Designing a minibinder against [Ribosomal protein bS18]-alanine N-acetyltransferase

The target is [Ribosomal protein bS18]-alanine N-acetyltransferase, a bacterial enzyme that acetylates the amino terminus of ribosomal protein bS18.

Target sequence: MTATIRPMQPADMNRVLAIERQCHGYPWPEEIFNDELAADHAHIDVLEEDGEIAGYLCWWLIAGEIEIQNVATALRYRRRGVGRRLMEYLLAEAARLEVSRMLLEVRVGNVGAIALYRAFGFTDCGLRRTYYPDGEDALLMEKFLGE

Starting binder, 94 residues: NKERILFRKRIKIFSLVLDQYAKKKGIKHIPEKLKRKYKRNFLIAFAEFYEENKDKPLKEILINFKKFVKEFFLENLGFEDEELDKEIDKILGL

The predicted pose of the binder on its target:
Amino acid sequence: MTATIRPMQPADMNRVLAIERQCHGYPWPEEIFNDELAADHAHIDVLEEDGEIAGYLCWWLIAGEIEIQNVATALRYRRRGVGRRLMEYLLAEAARLEVSRMLLEVRVGNVGAIALYRAFGFTDCGLRRTYYPDGEDALLMEKFLGE
Amino acid sequence: NKERILFRKRIKIFSLVLDQYAKKKGIKHIPEKLKRKYKRNFLIAFAEFYEENKDKPLKEILINFKKFVKEFFLENLGFEDEELDKEIDKILGL
Repeated sequence: MTATIRPMQPADMNRVLAIERQCHGYPWPEEIFNDELAADHAHIDVLEEDGEIAGYLCWWLIAGEIEIQNVATALRYRRRGVGRRLMEYLLAEAARLEVSRMLLEVRVGNVGAIALYRAFGFTDCGLRRTYYPDGEDALLMEKFLGE
Repeated sequence: NKERILFRKRIKIFSLVLDQYAKKKGIKHIPEKLKRKYKRNFLIAFAEFYEENKDKPLKEILINFKKFVKEFFLENLGFEDEELDKEIDKILGL
């Protein structure tokens, strides 16, 4: 019972980068994480369990809309509900901030993430062919709040 | 509804412009940092556009949106393309 979700701090950087490299074929470099930490519209939250980072969520809040930018679960924390807990946190923030709409882009092959988003009421709203650097398509998903 | 239709079209158009820009620049994909910057700026500018136009008839909003899009990408990318104009019309139903 020692899991908390909190804002990422600069001291978390090396652990976050290690998870990013585990989770993504084209990981964000440190520069992108630094830009996000410095930007008023951008938020990075980590799930910390027993002093270790189990996962993190990067999201933007712009003009009453949230866009999920990145989500990752450390390999050793897979299948422990980390993604579910991060999404529950984000939806609570969306309600508190009176957000009208949430949106995201996800690799079509990331069936686990897509299933998670659908479980939280996101629906497909578009497809972007060959969107990622390796040529994979992106699925566009959205959720309207208050409906 | 009018809002839902427009918000979906803006995403498709943003992606369309970035793809055309990359094609014309001869690059395989736009660097992630730059793509994120343009997306952020577009979403902010769109919010202002929508607040100024949301009470207008849908057809007028779509015409104004096309103008907004062209001005945005010219200012931020220095980019305009006649072929892009036609594809935007198709997506908007103009």

The target's site mixes acidic residues (E65, E67, E142), basic ones (R101, R128) and hydrophobic ones (W60, I62, F144). The binder meets it mainly through helices 1 and 2. All structures and binding outcomes here are computed, not measured. Each trial changes the best binder so far, called the incumbent, and is compared with it.

1. If R36→Q/L43→Q were made, would you call the result a stronger or weaker binder? Prediction: neither; comparable to before. On helix 2, binder R36 forms a salt bridge with target E36, hydrogen-bonds to Q69 and lies against W28 and W60. The shorter, neutral glutamine keeps only W60, while binder Q43 touches target I62 as leucine does. New hydrogen bonds from binder K35 and K39 may offset the losses. The starting design remains the incumbent.

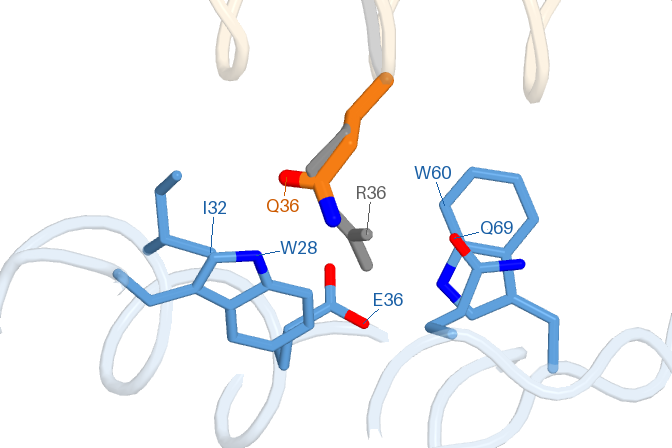
R36→Q, with the old side chain gray, the new one orange, and target W28, E36, W60 and Q69 blue. In every panel, a dashed line is a polar contact in that particular model; the text counts only contacts that most of the models share.

2. What consequence does K39→H have for binding? Prediction: binding becomes stronger. Histidine at this helix 2 position stays against target W60 and trades salt bridges with E67 and E105 for a hydrogen bond to E67. Burying a charge has a cost that salt bridges do not always repay, but the contacts alone do not explain the gain. The change is kept.

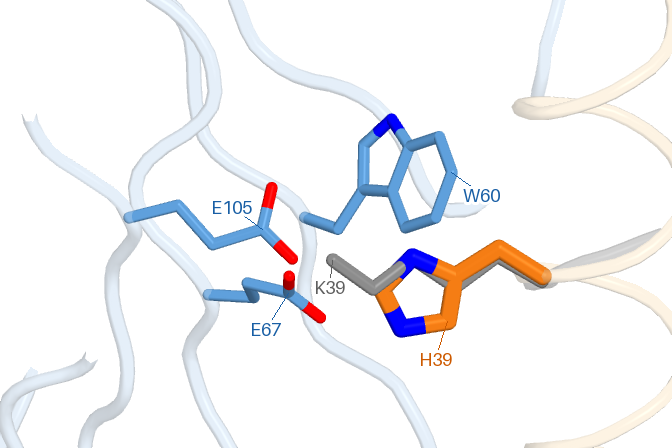
K39→H beside target W60, E67 and E105.

3. In short, what is the expected effect of F14→L/Y50→R? Prediction: enhanced binding. Binder position 14, on helix 1, has no lasting target contact before or after. On helix 2, R50 replaces a similarly unengaged tyrosine and approaches target R101, a like charge, which hardly explains a gain. The benefit may be indirect, since binder F7 now meets target F144 and binder I11 meets target C125. Both changes carry forward.

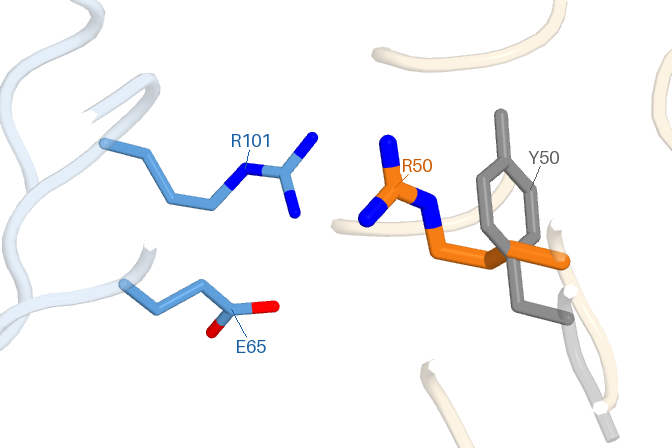
Y50→R with target E65 and R101.

4. Would E3→Y/R8→Y give a stronger or weaker binder? Prediction: far weaker. Helix 1 loses the salt bridges from E3 to target R101 and from R8 to target E142. Binder Y3 finds no steady partner, and Y8 rests on target C125 and G126. Neutral rings probably cannot replace the charge pairing, though the blame cannot be divided between them. The incumbent stands.

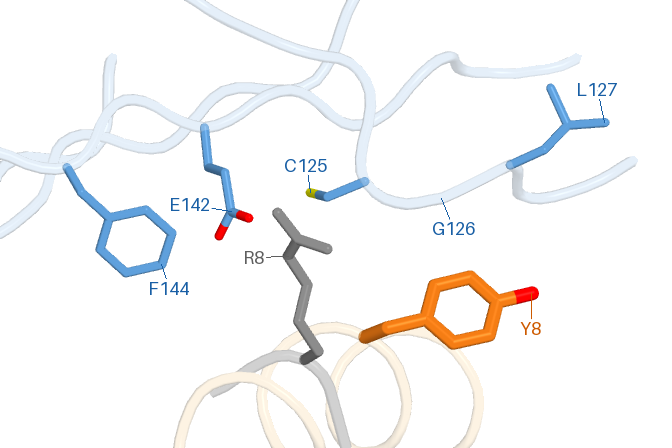
R8→Y near target C125, G126, E142 and F144.

5. What does K35→Y/R40→A do to binding? Prediction: essentially nothing. On helix 2, Y35 keeps the lysine's hydrogen bond to target Y131 and adds others to E105 and R128. Binder A40 loses the arginine's hydrogen bond to target H41 and its contact with I62, which binder I44 picks up. Gains and losses may cancel, and neither change is kept.

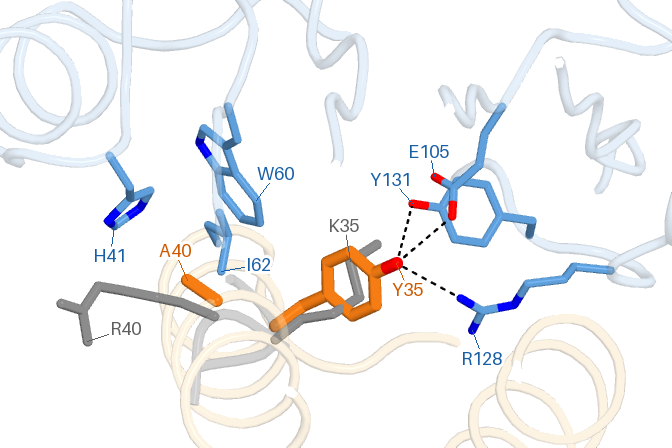
K35→Y/R40→A among target H41, W60, I62, E105, R128 and Y131.

6. Briefly, what effect should A22→K/R40→A have? Prediction: it should enhance binding. On helix 1, K22 just grazes target T130, where alanine has no steady contact. Binder A40 retains only target W60, while binder L43 and I44 gain contacts with target E67 and I62, respectively. Removing the long arginine may let helix 2 settle, but trial 5 includes that change without a gain, so the credit belongs to the pair. Both join the incumbent.

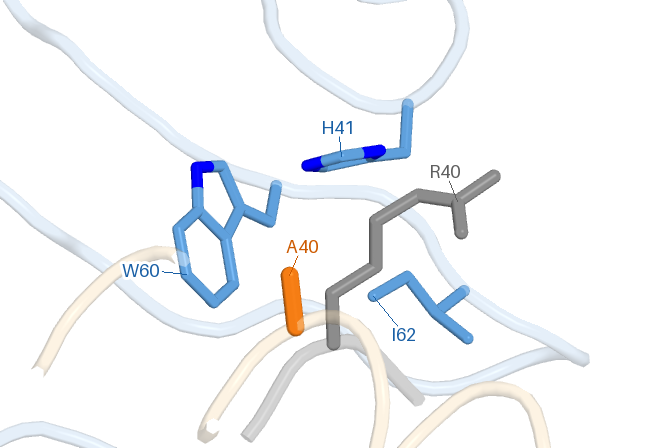
R40→A beside target H41, W60 and I62.

7. If F7→Y/S15→W were made, would binding be stronger or weaker? Prediction: weaker. On helix 1, Y7 keeps target R101 and exchanges E65 for L103. The small binder S15 hydrogen-bonds to target R128; tryptophan reaches target L140 but gives up that bond. Binder I11, K35 and H39 also lose contacts, suggesting that added bulk shifts the fit. The incumbent stays.

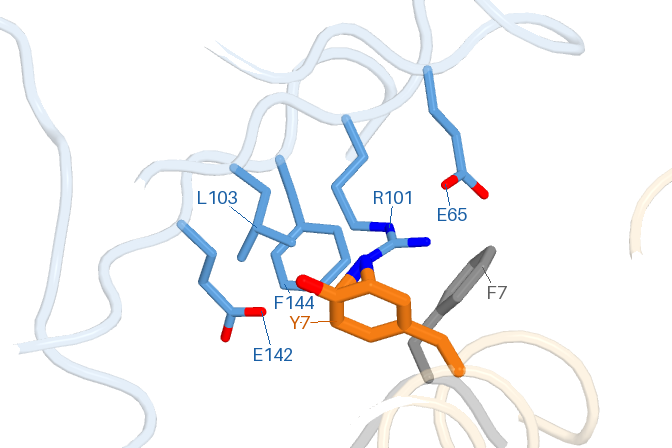
F7→Y with target E65, R101, L103, E142 and F144.

8. What consequence does R4→K/K35→E have? Prediction: binding is about unchanged. On helix 1, K4 lies against target F144 as arginine does. Binder E35 no longer packs against target Y131 but still hydrogen-bonds to it, which may be why the charge reversal is tolerated. Neither change is adopted.

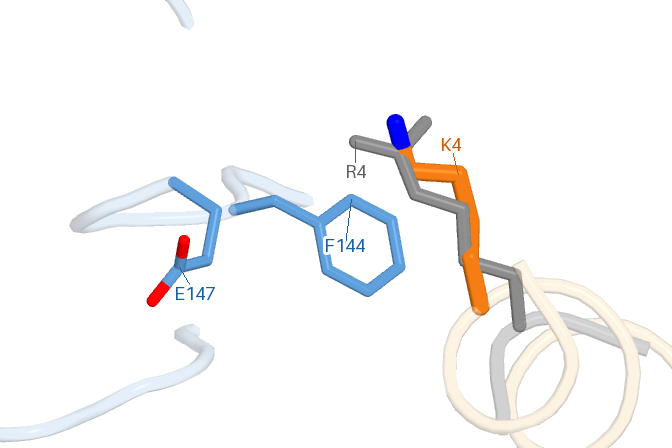
R4→K near target F144 and E147.

9. What is the expected effect of I11→Y/R36→Q? Prediction: greatly diminished binding. On helix 1, Y11 keeps target C125 and L140 and adds L103. Binder Q36 again loses target W28, E36 and Q69. Since R36→Q is tolerated in trial 1, suspicion falls on the bulky, more polar tyrosine, although the surrounding binder also differs. Both changes are dropped.

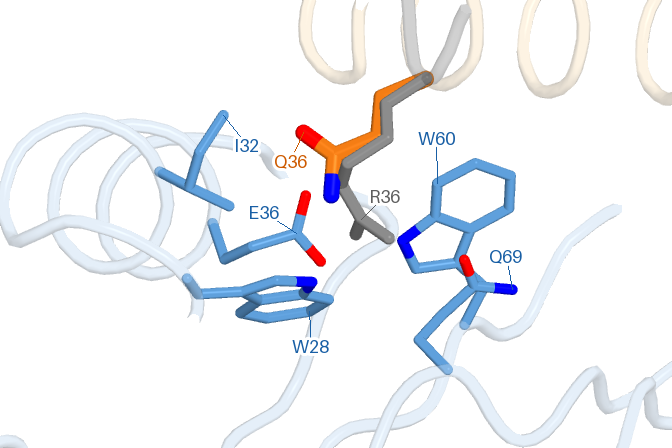
R36→Q among target W28, I32, E36, W60 and Q69.

10. Would you call the binder stronger or weaker after Y21→L/H39→K? Prediction: stronger. Binder K39 recovers its salt bridges with target E67 and E105, though it sits near the positive target R128. Position 21, on helix 1, makes no steady target contact either way. Trial 2 favors histidine, so either L21 helps indirectly or the intervening changes alter what suits position 39. This design becomes the incumbent.

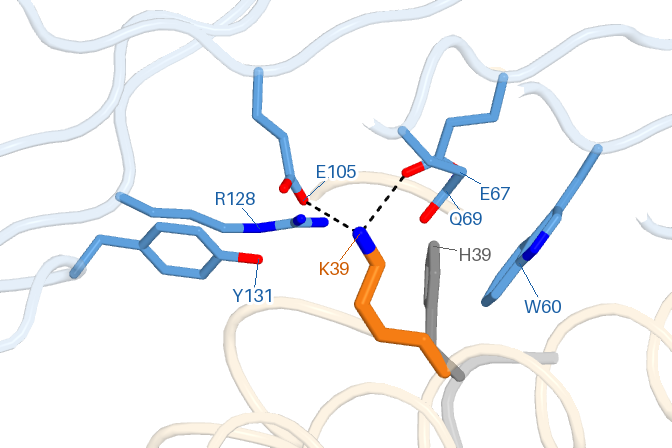
H39→K with target W60, E67, E105 and R128.

11. What follows for binding from R10→K/A40→K? Prediction: no appreciable change. On helix 1, K10 preserves the salt bridge with target E65, suggesting that either positive side chain serves. Binder K40 adds target H41 to the alanine's contact with W60, with no evident benefit. The incumbent is retained.

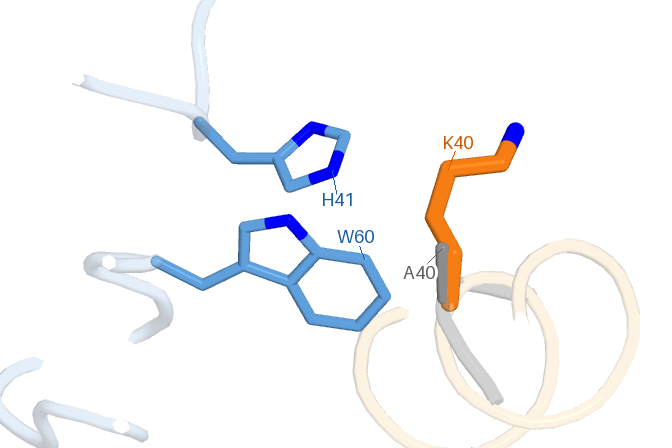
A40→K beside target H41 and W60.

12. What effect would you expect from R36→L alone? Prediction: little or none. Leucine loses the salt bridge with target E36 and the hydrogen bond to Q69, but still covers W28, I32 and W60. Binder K39 takes over the bond to target Q69. Hydrophobic packing therefore seems able to stand in for the arginine's polar contacts. The incumbent keeps R36.

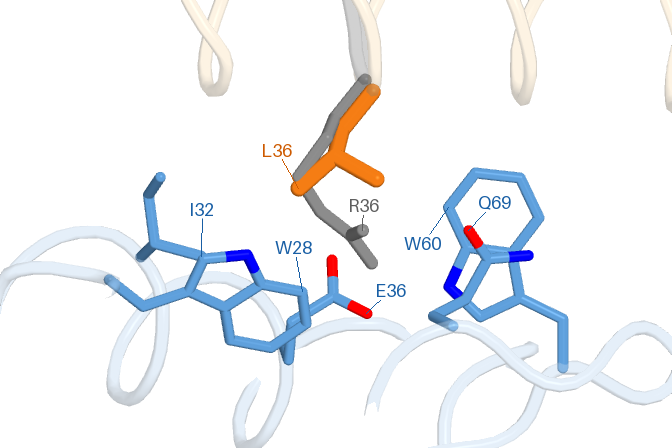
R36→L among target W28, I32, E36, W60 and Q69.

13. If F7→Y/A40→V were made, would the binder be stronger or weaker? Prediction: neither. Binder Y7 keeps target R101 and F144, trading E65 and L103 for E142. Binder V40 stays on target W60 and adds H41. Tyrosine's acceptability here points toward S15→W as the likelier problem in trial 7. Neither change carries forward.

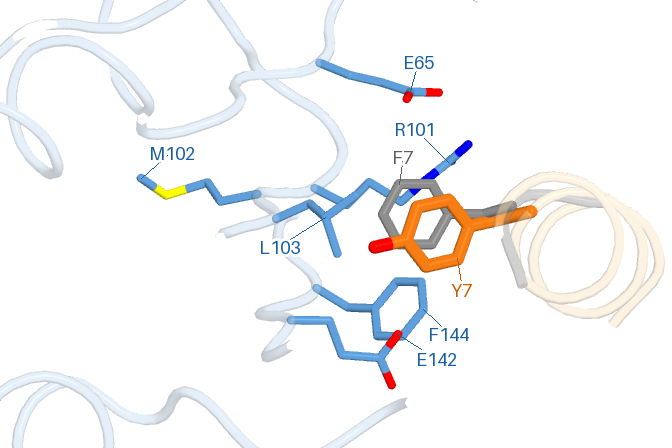
F7→Y beside target E65, R101, L103, E142 and F144.

14. What consequence does F7→Y/K37→E have? Prediction: binding stays about the same. The hydroxyl that distinguishes binder Y7 from phenylalanine allows a hydrogen bond to target E142. On helix 2, K37 has no lasting partner, whereas E37 approaches the similarly negative target D35. The bond and the repulsion may cancel, or both may matter little. The incumbent holds.

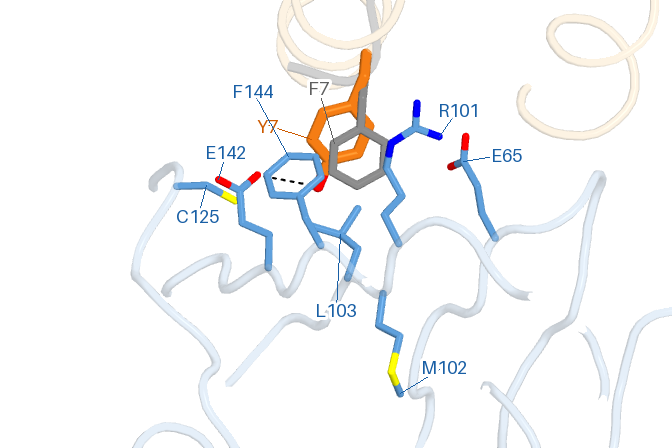
F7→Y near target R101, C125, E142 and F144.

15. Briefly, how is K39→T/L43→W expected to affect binding? Prediction: it diminishes binding. The short, neutral binder T39 keeps target W60 but loses the salt bridges with E67 and E105. Binder W43 keeps target I62 and swaps W60 for L103, while helix 1 loses contacts with target R128. Lost pairing with E67, added bulk or both could be responsible. The changes are discarded.

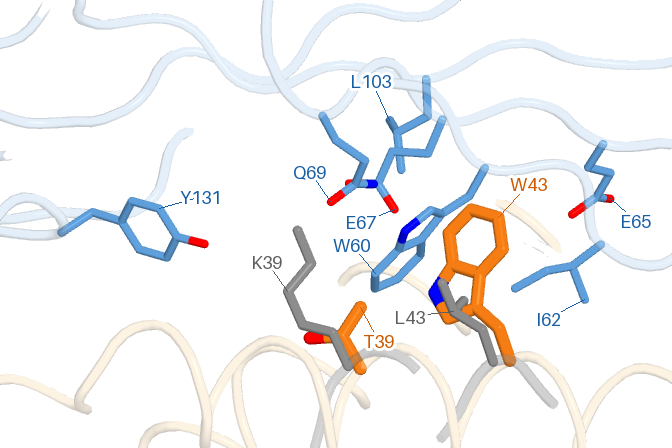
K39→T/L43→W with target W60, I62, E67 and L103.

16. Would R8→K/A47→N make a stronger or weaker binder? Prediction: weaker. Despite keeping its charge, binder K8 loses the salt bridge with target E142, perhaps because lysine lacks arginine's reach and broad tip. On helix 2, A47 brushes target I62 and A63, whereas the larger N47 sits against A63. Either change could be costly, though the loss at E142 echoes trial 4. The incumbent stands.

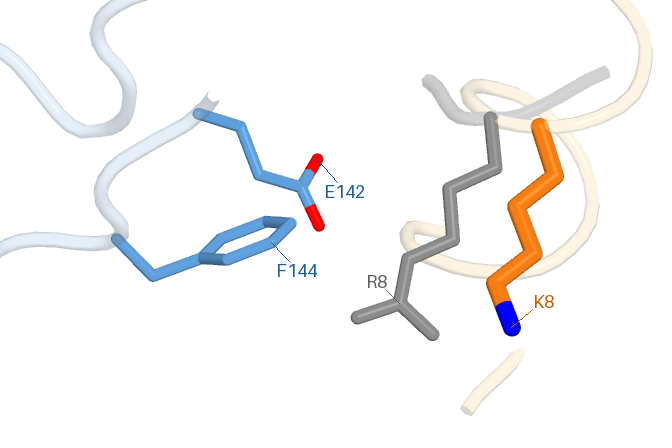
R8→K near target E142 and F144.

The best design comes from trial 10. It carries F14→L/Y21→L/A22→K/R40→A/Y50→R, with position 39 back at lysine. It is predicted to bind far better than the start, and its interface is modelled with confidence.

Final binder: NKERILFRKRIKILSLVLDQLKKKKGIKHIPEKLKRKYKANFLIAFAEFREENKDKPLKEILINFKKFVKEFFLENLGFEDEELDKEIDKILGL

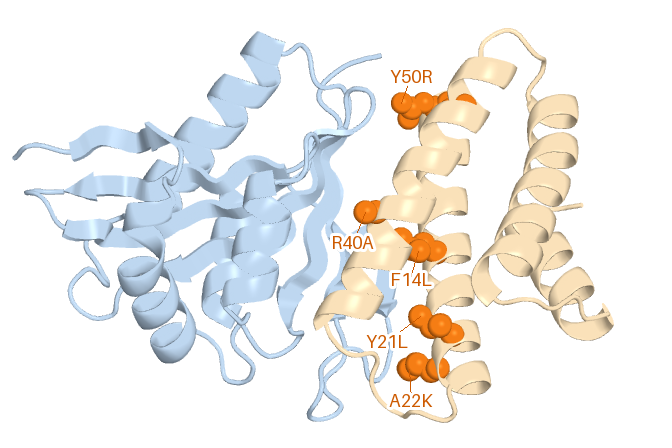
The final complex, with the target pale blue, the binder pale orange and side chains that differ from the start as orange spheres.

On helix 1, the predictions favor complementary charges: E3 facing target R101, arginine at 8 facing target E142, and arginine or lysine at 10 facing target E65. Among these sit an aromatic ring at 7 against target R101 and F144, isoleucine at 11 against target L103, and a small serine at 15 bonding to target R128.

On helix 2, they favor covering target W60 and I62, with arginine or leucine at 36 and a medium-sized side chain at 43. Position 39 does best with lysine or histidine engaging target E67, depending on context, while 40 accepts alanine, valine or lysine. In the final model, binder R50 also pairs with target E65, and binder K22 bonds to target T130.

The predictions argue against replacing binder R8, putting threonine at 39, or placing large rings at 11, 15 and 43. Each of these warnings rests on paired changes, and the one about R8 recurs with different partners.